User: What surface of the target does this binder cover?

The target is N(2)-fixation sustaining protein CowN, from Betaproteobacteria: MSTPPSPCCAAQPDRYVSFKGIDCDGNARRLMDILLRLRSEDPDEQTLLKLFKERRAATTGVRCDDLLLLASFVNPVRELFERHHDQEALDLLEQLEEQCF

The starting binder is a 124-residue nanobody: EVQLLESGGGEVQPGGSLRLSCAASGFTISDSFVSWYRQAPGKQREWVSIIDDGGTTLYAESVKGRFTISRDNAKNTLYLQMSSLRAEDTAVYYCARLAVYYDGGGRKGGFEYWGQGTLVTVKP

Folding the sequences together gives this model.
């Protein structure tokens, strides 16, 4: 019987480096750092950024890992970077989708 | 066993409204990230909306202001209220649960549980 999937922000996050030494957790952290440096006046973007900041900053309870957050919200994140024309972030997100999600 | 069952599709005139339902069993919707996707004939599946476990909602640009995702925790059911429907909204609509799967040997990566879909047709 399969173990039920963990929700985002479950207990201690599991981490791994995917096939052939790809640093999935490190690349997710890089992309999250790019994302959280953005300044936006769009309320929907502010909602997403606030959500990610809160889930990363939790000091009690369960911290949500960056890879799980990005995978869960990949479509809103892609649309955000498209609106901001950030091709470097879009390339990194595509790399993450292909190699780590 | 996780199951998702979509319903509520049908034919509608442009400008009309429909409410889609997704009955979930085998897991609790309010503890999960759940989404709506759609696939029009001959096109790739596209994301429509997501609700997270805290009730935060996000929408694809193409449906903002017209579609509302919600849930009823007592019925363990996800909804998509669609209004101001256009011909471009014609598609099979799927609800989905995005999850990372663990099998005791480590993280398997993310994968999604999908329903079978419900057809929405907006007449030209």
């Amino acid at each position: 019987m399969s173990t039920p999937p963990s929700p985002c922000c479950a207990a201690q996050p599991d981490r791994y480096v995917s096939f052939k030494g790809i640093d999935c957790d490190g690349n997710a952290r890089r992309l999250m750092d790019i994302l959280l440096r953005l300044r936006s006046e769009d309320p929907d973007e502010q909602t997403l950024l606030k959500l990610f900041k809160e889930r990363r900053a939790a000091t009690t309870g369960v911290r949500c890992d960056d890879l799980l957050l990005l995978a869960s919200f990949v479509n809103p994140v892609r649309e955000l970077f498209e609106r901001h024309h950030d091709q470097e972030a879009l390339d990194l997100l595509e790399q993450l989708e292909e190699q780590c999600f | 066993e996780v199951q998702l069952l979509e319903s509520g599709g049908g034919e509608v005139q442009p400008g009309g409204s429909l409410r889609l339902s997704c009955a979930a069993s085998g897991f609790t919707i309010s503890d999960s990230f759940v989404s709506w996707y759609r696939q029009a004939p001959g096109k790739q599946r596209e994301w429509v909306s997501i609700i997270d476990d805290g009730g935060t909602t996000l929408y694809a640009e193409s449906v903002k202001g017209r579609f509302t995702i919600s849930r009823d925790n007592a019925k363990n059911t996800l909804y998509l209220q669609m209004s101001s429907l256009r011909a471009e909204d014609t598609a099979v609509y799927y609800c989905a649960r995005l999850a990372v799967y663990y099998d005791g040997g480590g993280r398997k990566g993310g994968f999604e549980y999908w329903g079978q879909g419900t057809l929405v047709t907006v007449k030209p």

Reply: It covers a mostly helical surface. Binder F33, W47, I50 and L58 gather around target S72, F73, N75 and P76, flanked by salt bridges to target D44, R55 and R83. Numbering is sequential along each chain, with no antibody scheme. All structures and binding effects here are computed and would need confirming by experiment.

User: The first step is R to M at position 97. Does the binder gain or lose affinity?

Reply: Neither; predicted affinity is about the same. The pose shifts, but neither side chain at this CDR3 position keeps a contact with the target. The starting sequence remains the working design, on which the next step builds.

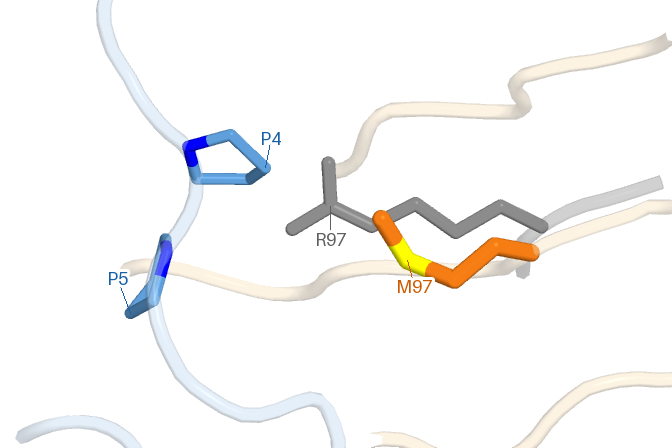
R to M at position 97, with the old side chain gray, the new one orange, and target P4 and P5 blue. In every panel, a dashed line is a polar contact in that particular model; the text goes by what most predictions agree on, which may be fewer bonds.

User: Should G to V at position 109 go into affinity maturation?

Reply: Yes; it is predicted to boost binding and joins the working design. Glycine has no lasting contact, whereas valine lies against target L67, L68 and A71 and forms a backbone-to-backbone hydrogen bond with target C100. It probably anchors CDR3 on this nonpolar patch. As the pose shifts, binder F33 gains target L69 and binder D53 gains target V62, while binder D52 loses its salt bridge and binder Y37 its hydrogen bond.

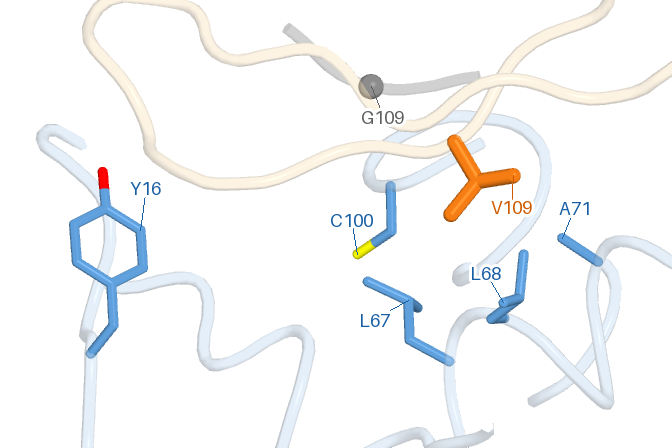
G to V at position 109, with target L67, L68, A71 and C100.

User: How does T to Y at position 56 affect the bound state?

Reply: It is predicted to destabilise it, so threonine stays. This CDR2 residue rests on target L51, where a ring may be too bulky, but the variant has no reliable pose to confirm that.

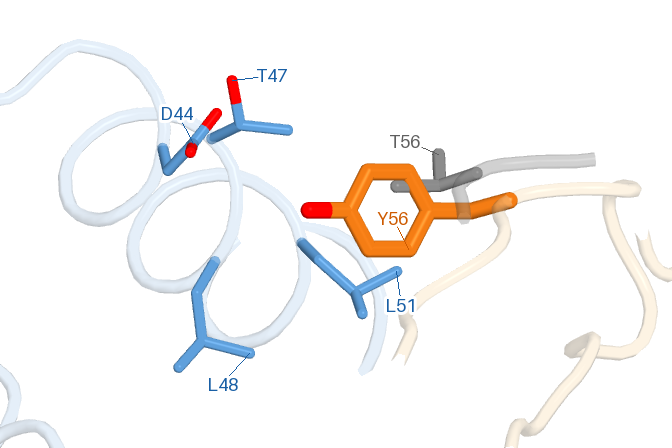
T to Y at position 56, with target D44, T47, L48 and L51.

User: With F to Y at position 33 and G to T at position 106, does the binder hold on differently?

Reply: Yes, it is expected to hold better, and both carry forward. In CDR1, tyrosine keeps the ring's contacts with target V62, L69, S72 and F73 and adds L68. In CDR3, threonine reaches target C24, where glycine has no stable partner. Either could account for the gain.

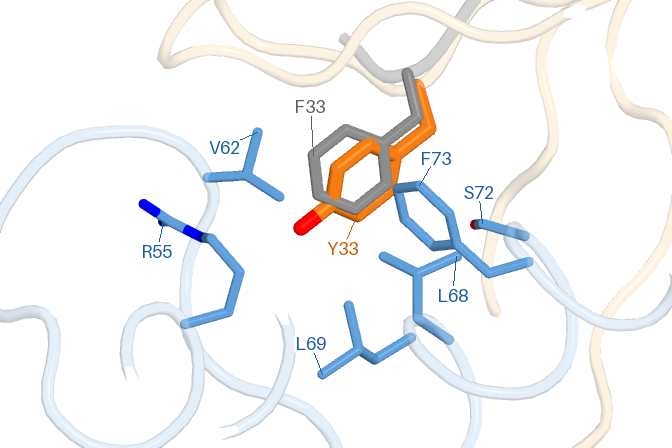
F to Y at position 33, with target V62, L68, L69, S72 and F73.

User: Tell me whether Y to L at position 33 with T to L at position 106 gains or loses affinity.

Reply: It loses predicted affinity, and neither is kept. Binder L33 retains only target V62, while binder L106 trades target C24 for I22. Binder I50 and L58 also lose target S72 and P76, respectively. The missing ring is a plausible cause, though this pair cannot establish it.

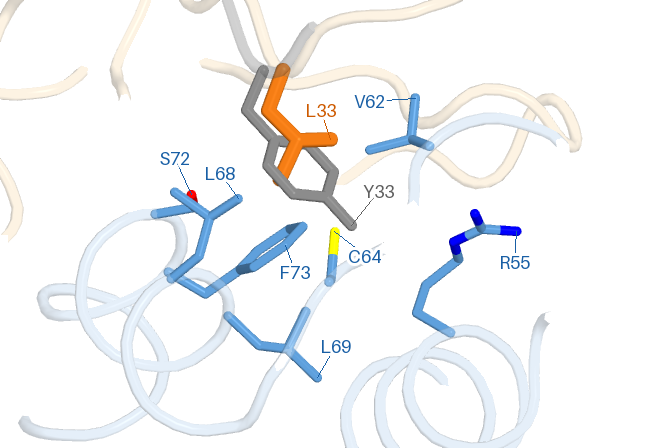
Y to L at position 33, with target V62, L68, L69, S72 and F73.

User: Does V to E at position 100 belong in a maturation round?

Reply: No; it is predicted to undermine this design's binding, so valine stays. Valine in CDR3 touches target L68, while glutamate finds no steady partner. Losing that nonpolar contact, and the one between binder Y33 and target L69, apparently outweighs new packing by binder L98 and F111.

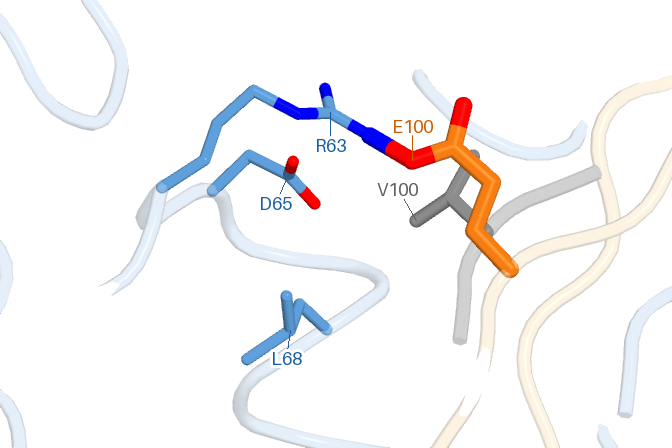
V to E at position 100, with target R63, D65 and L68.

User: What does Y to L at position 33 alone do to the bound state?

Reply: The modelled bound state is destabilised, so tyrosine stays. Leucine touches only target R55, abandoning the ring's whole patch, and binder D53 loses its hydrogen bond to the backbone of target V62. This suggests that spanning the patch takes a broad aromatic side chain.

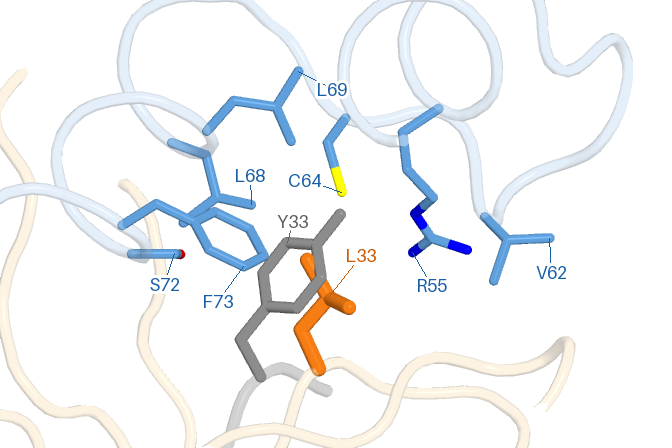
Y to L at position 33, with target R55, V62, L68, L69 and F73.

User: Do S to M at position 32 and G to V at position 104 change the binder's hold?

Reply: Yes, its predicted hold is far weaker, and both are dropped. Binder S32 only grazes target V62, binder G104 has no regular contact, and the variant cannot be placed reliably. Contacts leave the loss unexplained, though glycine may permit a loop shape that valine resists.

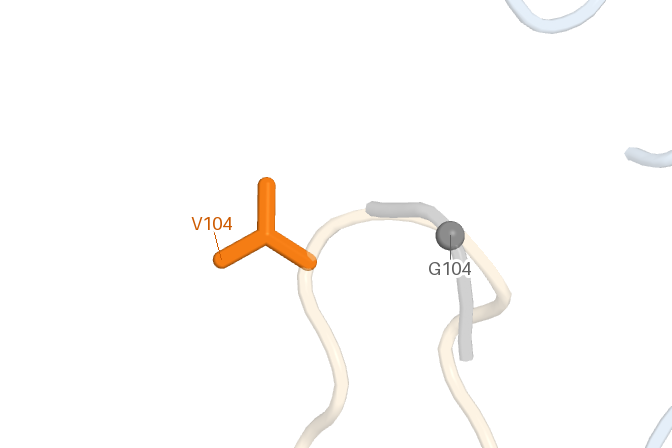
G to V at position 104, laid onto the earlier design's pose, with no target residue near enough to draw.

User: Does T to I at position 106 raise or lower affinity?

Reply: Neither; computed affinity hardly moves, and threonine stays. Isoleucine keeps target C24 and adds S18 and I22, so touching more residues need not improve a prediction.

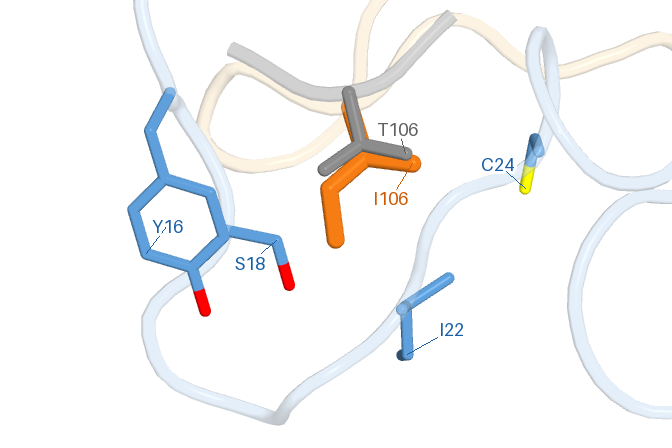
T to I at position 106, with target Y16, S18, I22 and C24.

User: Should maturation include K to W at position 108?

Reply: No; it is predicted to weaken binding greatly. Both side chains contact target C100, and binder L58 and K64 even gain packing, so the contacts do not explain it. Lysine's charge or flexibility may matter in this part of CDR3.

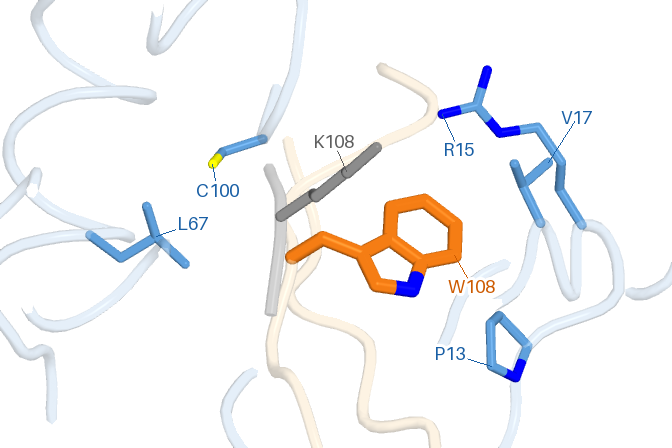
K to W at position 108, the old binder laid onto the new pose, with target P13, R15, V17, L67 and C100.

User: How would you characterise the impact of S to Y at position 32 on the bound state?

Reply: It is destabilising in the prediction, so serine stays. Its faint touch on target V62 disappears, and tyrosine makes no lasting contact in return. Binder L58 and K64 gain packing on target L48 and D44, respectively, leaving the cause unclear.

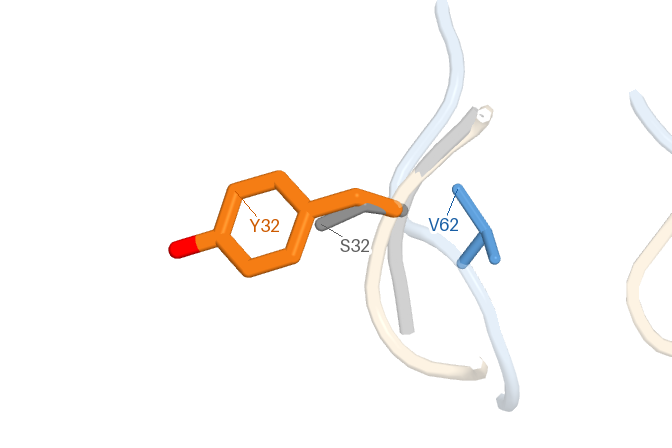
S to Y at position 32, with target V62.

User: If we swap in L to E at position 58 and G to Y at position 104, is the hold any different?

Reply: Yes, the binder is expected to lose much of its hold, and neither is adopted. Binder L58 in CDR2 sits against target F73 and P76, a nonpolar surface likely to disfavor a charge. However, no dependable pose emerges, and replacing the glycine could also be responsible.

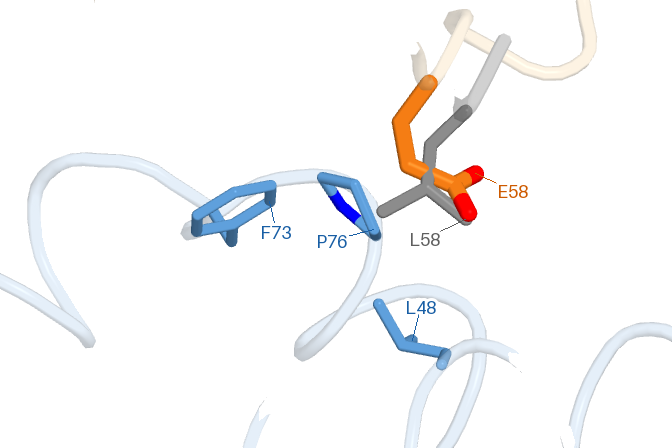
L to E at position 58, with target L48, F73 and P76.

User: Is affinity gained or lost with Y to W at position 59?

Reply: Neither, by prediction, so the working design stands. Tyrosine only brushes target E79 and tryptophan has no persistent contact, which suggests a peripheral position.

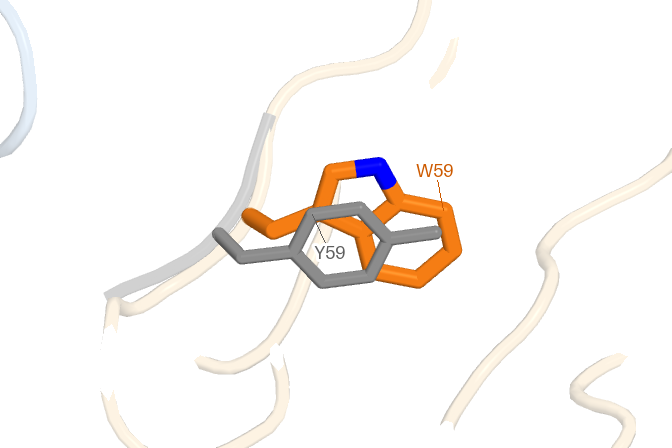
Y to W at position 59, with no target residue near enough to draw.

User: Is R to W at position 107 worth taking into maturation?

Reply: No; predicted binding falls sharply. Arginine in CDR3 forms salt bridges with target D25 and D65 and leans on target L67. Neutral tryptophan cannot make those bridges, which probably explains the loss, although the variant's pose is uncertain.

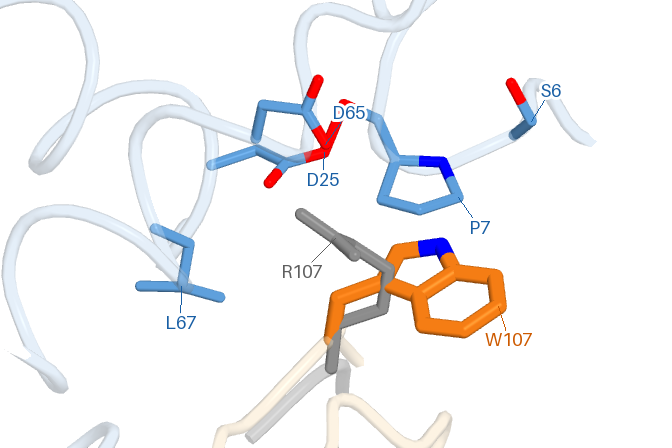
R to W at position 107, with target D25, D65 and L67.

User: How does the bound state respond to V to L at position 109?

Reply: It is strongly destabilised in the model, so valine stays. Leucine keeps target L68 and A71 but loses L67 and the backbone bond to C100. The pose shifts and, despite some gains elsewhere, binder Y33 loses target V62, L68 and L69. The longer side chain seems to push the binder out of register.

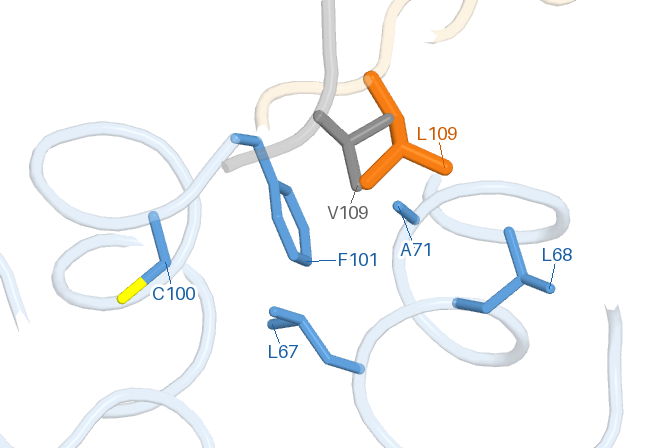
V to L at position 109, with target L67, L68, A71, C100 and F101.

User: Does L to P at position 98 alter the binder's grip?

Reply: Yes, its predicted grip improves, and proline enters the working design. Leucine contacts target A71; proline meets target L68 instead, and binder F111 takes over target A71. Binder K64 gains packing on target D44, although binder E61 brings a like charge near that residue. Proline's rigidity may help set the shape of CDR3.

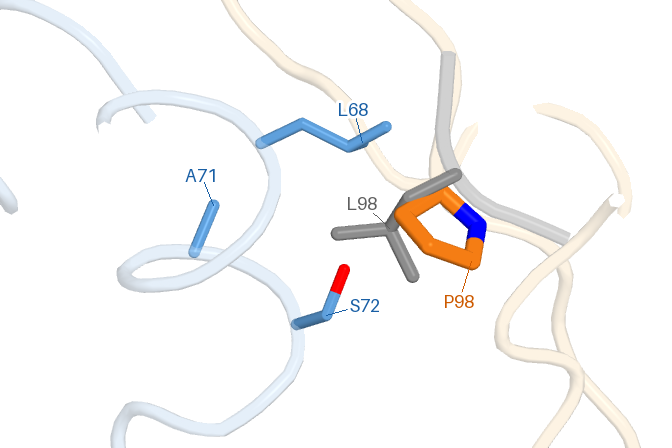
L to P at position 98, with target L68, A71 and S72.

User: Do D to E at position 53 and F to N at position 111 add or cost affinity?

Reply: Predicted affinity is about level, so neither is kept. Glutamate preserves the salt bridge to target R55, while asparagine gives up target A71. Gains elsewhere, including a bridge from binder D52 to target R55, may offset lost packing by binder K64 and R107.

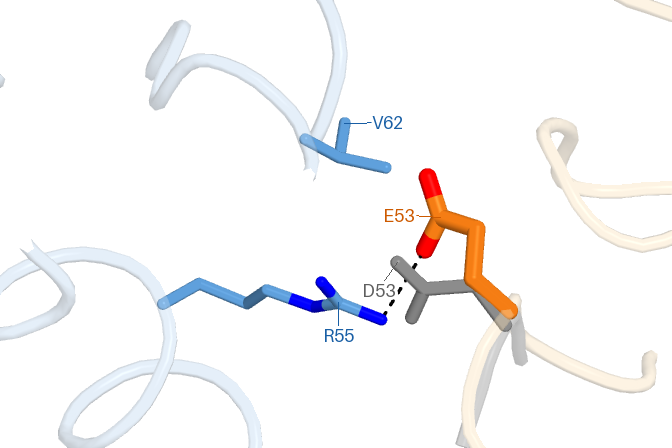
D to E at position 53, with target R55 and V62.

User: On the current working design, should V to E at position 100 go into maturation?

Reply: Yes; here it is predicted to strengthen binding, and it carries forward. With binder P98 on target L68, valine merely skims target D65, so replacing it probably costs less than before. Glutamate has no steady contact itself, but binder Y101 gains packing and a hydrogen bond to the backbone of target F101, and binder Y37 bonds to target N75. Binder R107 and F111 lose some packing. The benefit appears indirect and dependent on the surrounding loop.

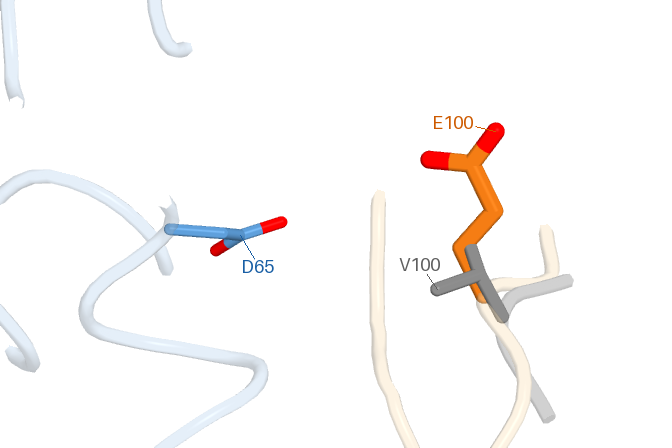
V to E at position 100, with target D65.

User: What is the effect on the bound state of D to I at position 52 with K to Y at position 108?

Reply: The computed bound state is much less stable, and both are dropped. Isoleucine keeps target L51 and adds F73. Tyrosine keeps target C100 but loses lysine's packing on target Q99 and the hydrogen bond to its backbone. Binder Y37, I50 and T56 lose contacts, and binder E100 approaches the like charge of target D65, though binder T106 gains target S18. Neither substitution can be blamed alone.

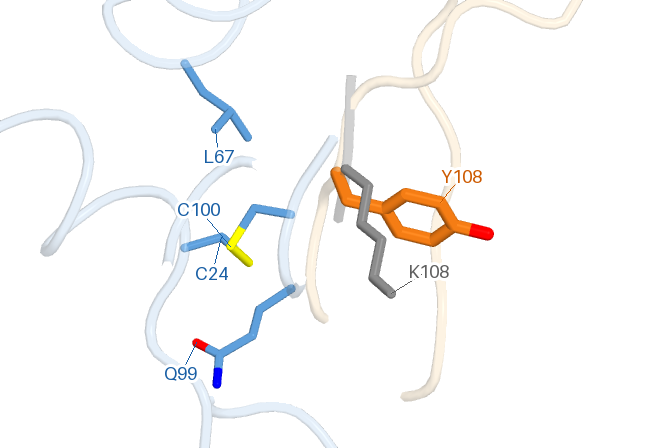
K to Y at position 108, with target C24, L67, Q99 and C100.

User: Which design ranks highest overall?

Reply: The one combining F to Y at position 33, L to P at position 98, V to E at position 100, G to T at position 106 and G to V at position 109. Its predicted binding is far better than the start's, and its interface is modelled with confidence.

Its sequence is: EVQLLESGGGEVQPGGSLRLSCAASGFTISDSYVSWYRQAPGKQREWVSIIDDGGTTLYAESVKGRFTISRDNAKNTLYLQMSSLRAEDTAVYYCARPAEYYDGGTRKVGFEYWGQGTLVTVKP

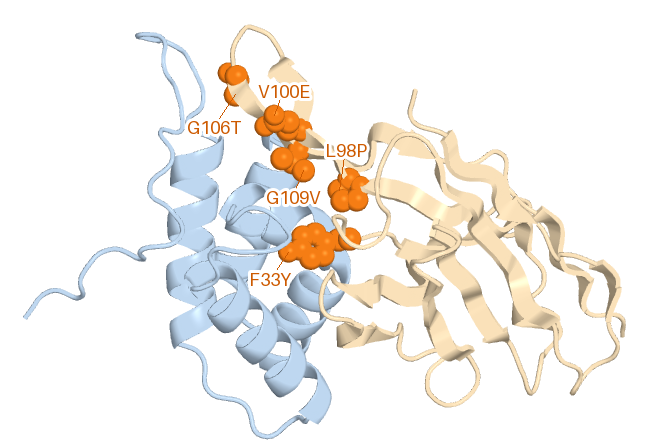
The whole final complex, with the target pale blue, the binder pale orange and side chains that differ from the start as orange spheres.

User: What does this target want from a binder?

Reply: The predictions favor closely fitted packing on the helical surface from target L67 to P76. That means an aromatic ring at binder position 33 and a compact valine at 109, whose backbone pairs with target C100. Binder W47, I50, L58 and P98 extend this packing.

Around it, they favor complementary polar groups: binder R107 between target D25 and D65, an acidic residue at binder position 53 facing target R55, and binder K108 reaching the backbone of target Q99. Glutamate at binder position 100 is favored with proline at 98 and disfavored with leucine there. Binder positions 59, 97 and 106 tolerate the single substitutions tried.

In the binder, the predictions argue against leucine at 33 or 109 and large aromatics at 32, 56, 107 or 108. They also suggest keeping G104 and leaving position 58 uncharged, though that evidence comes only from paired substitutions.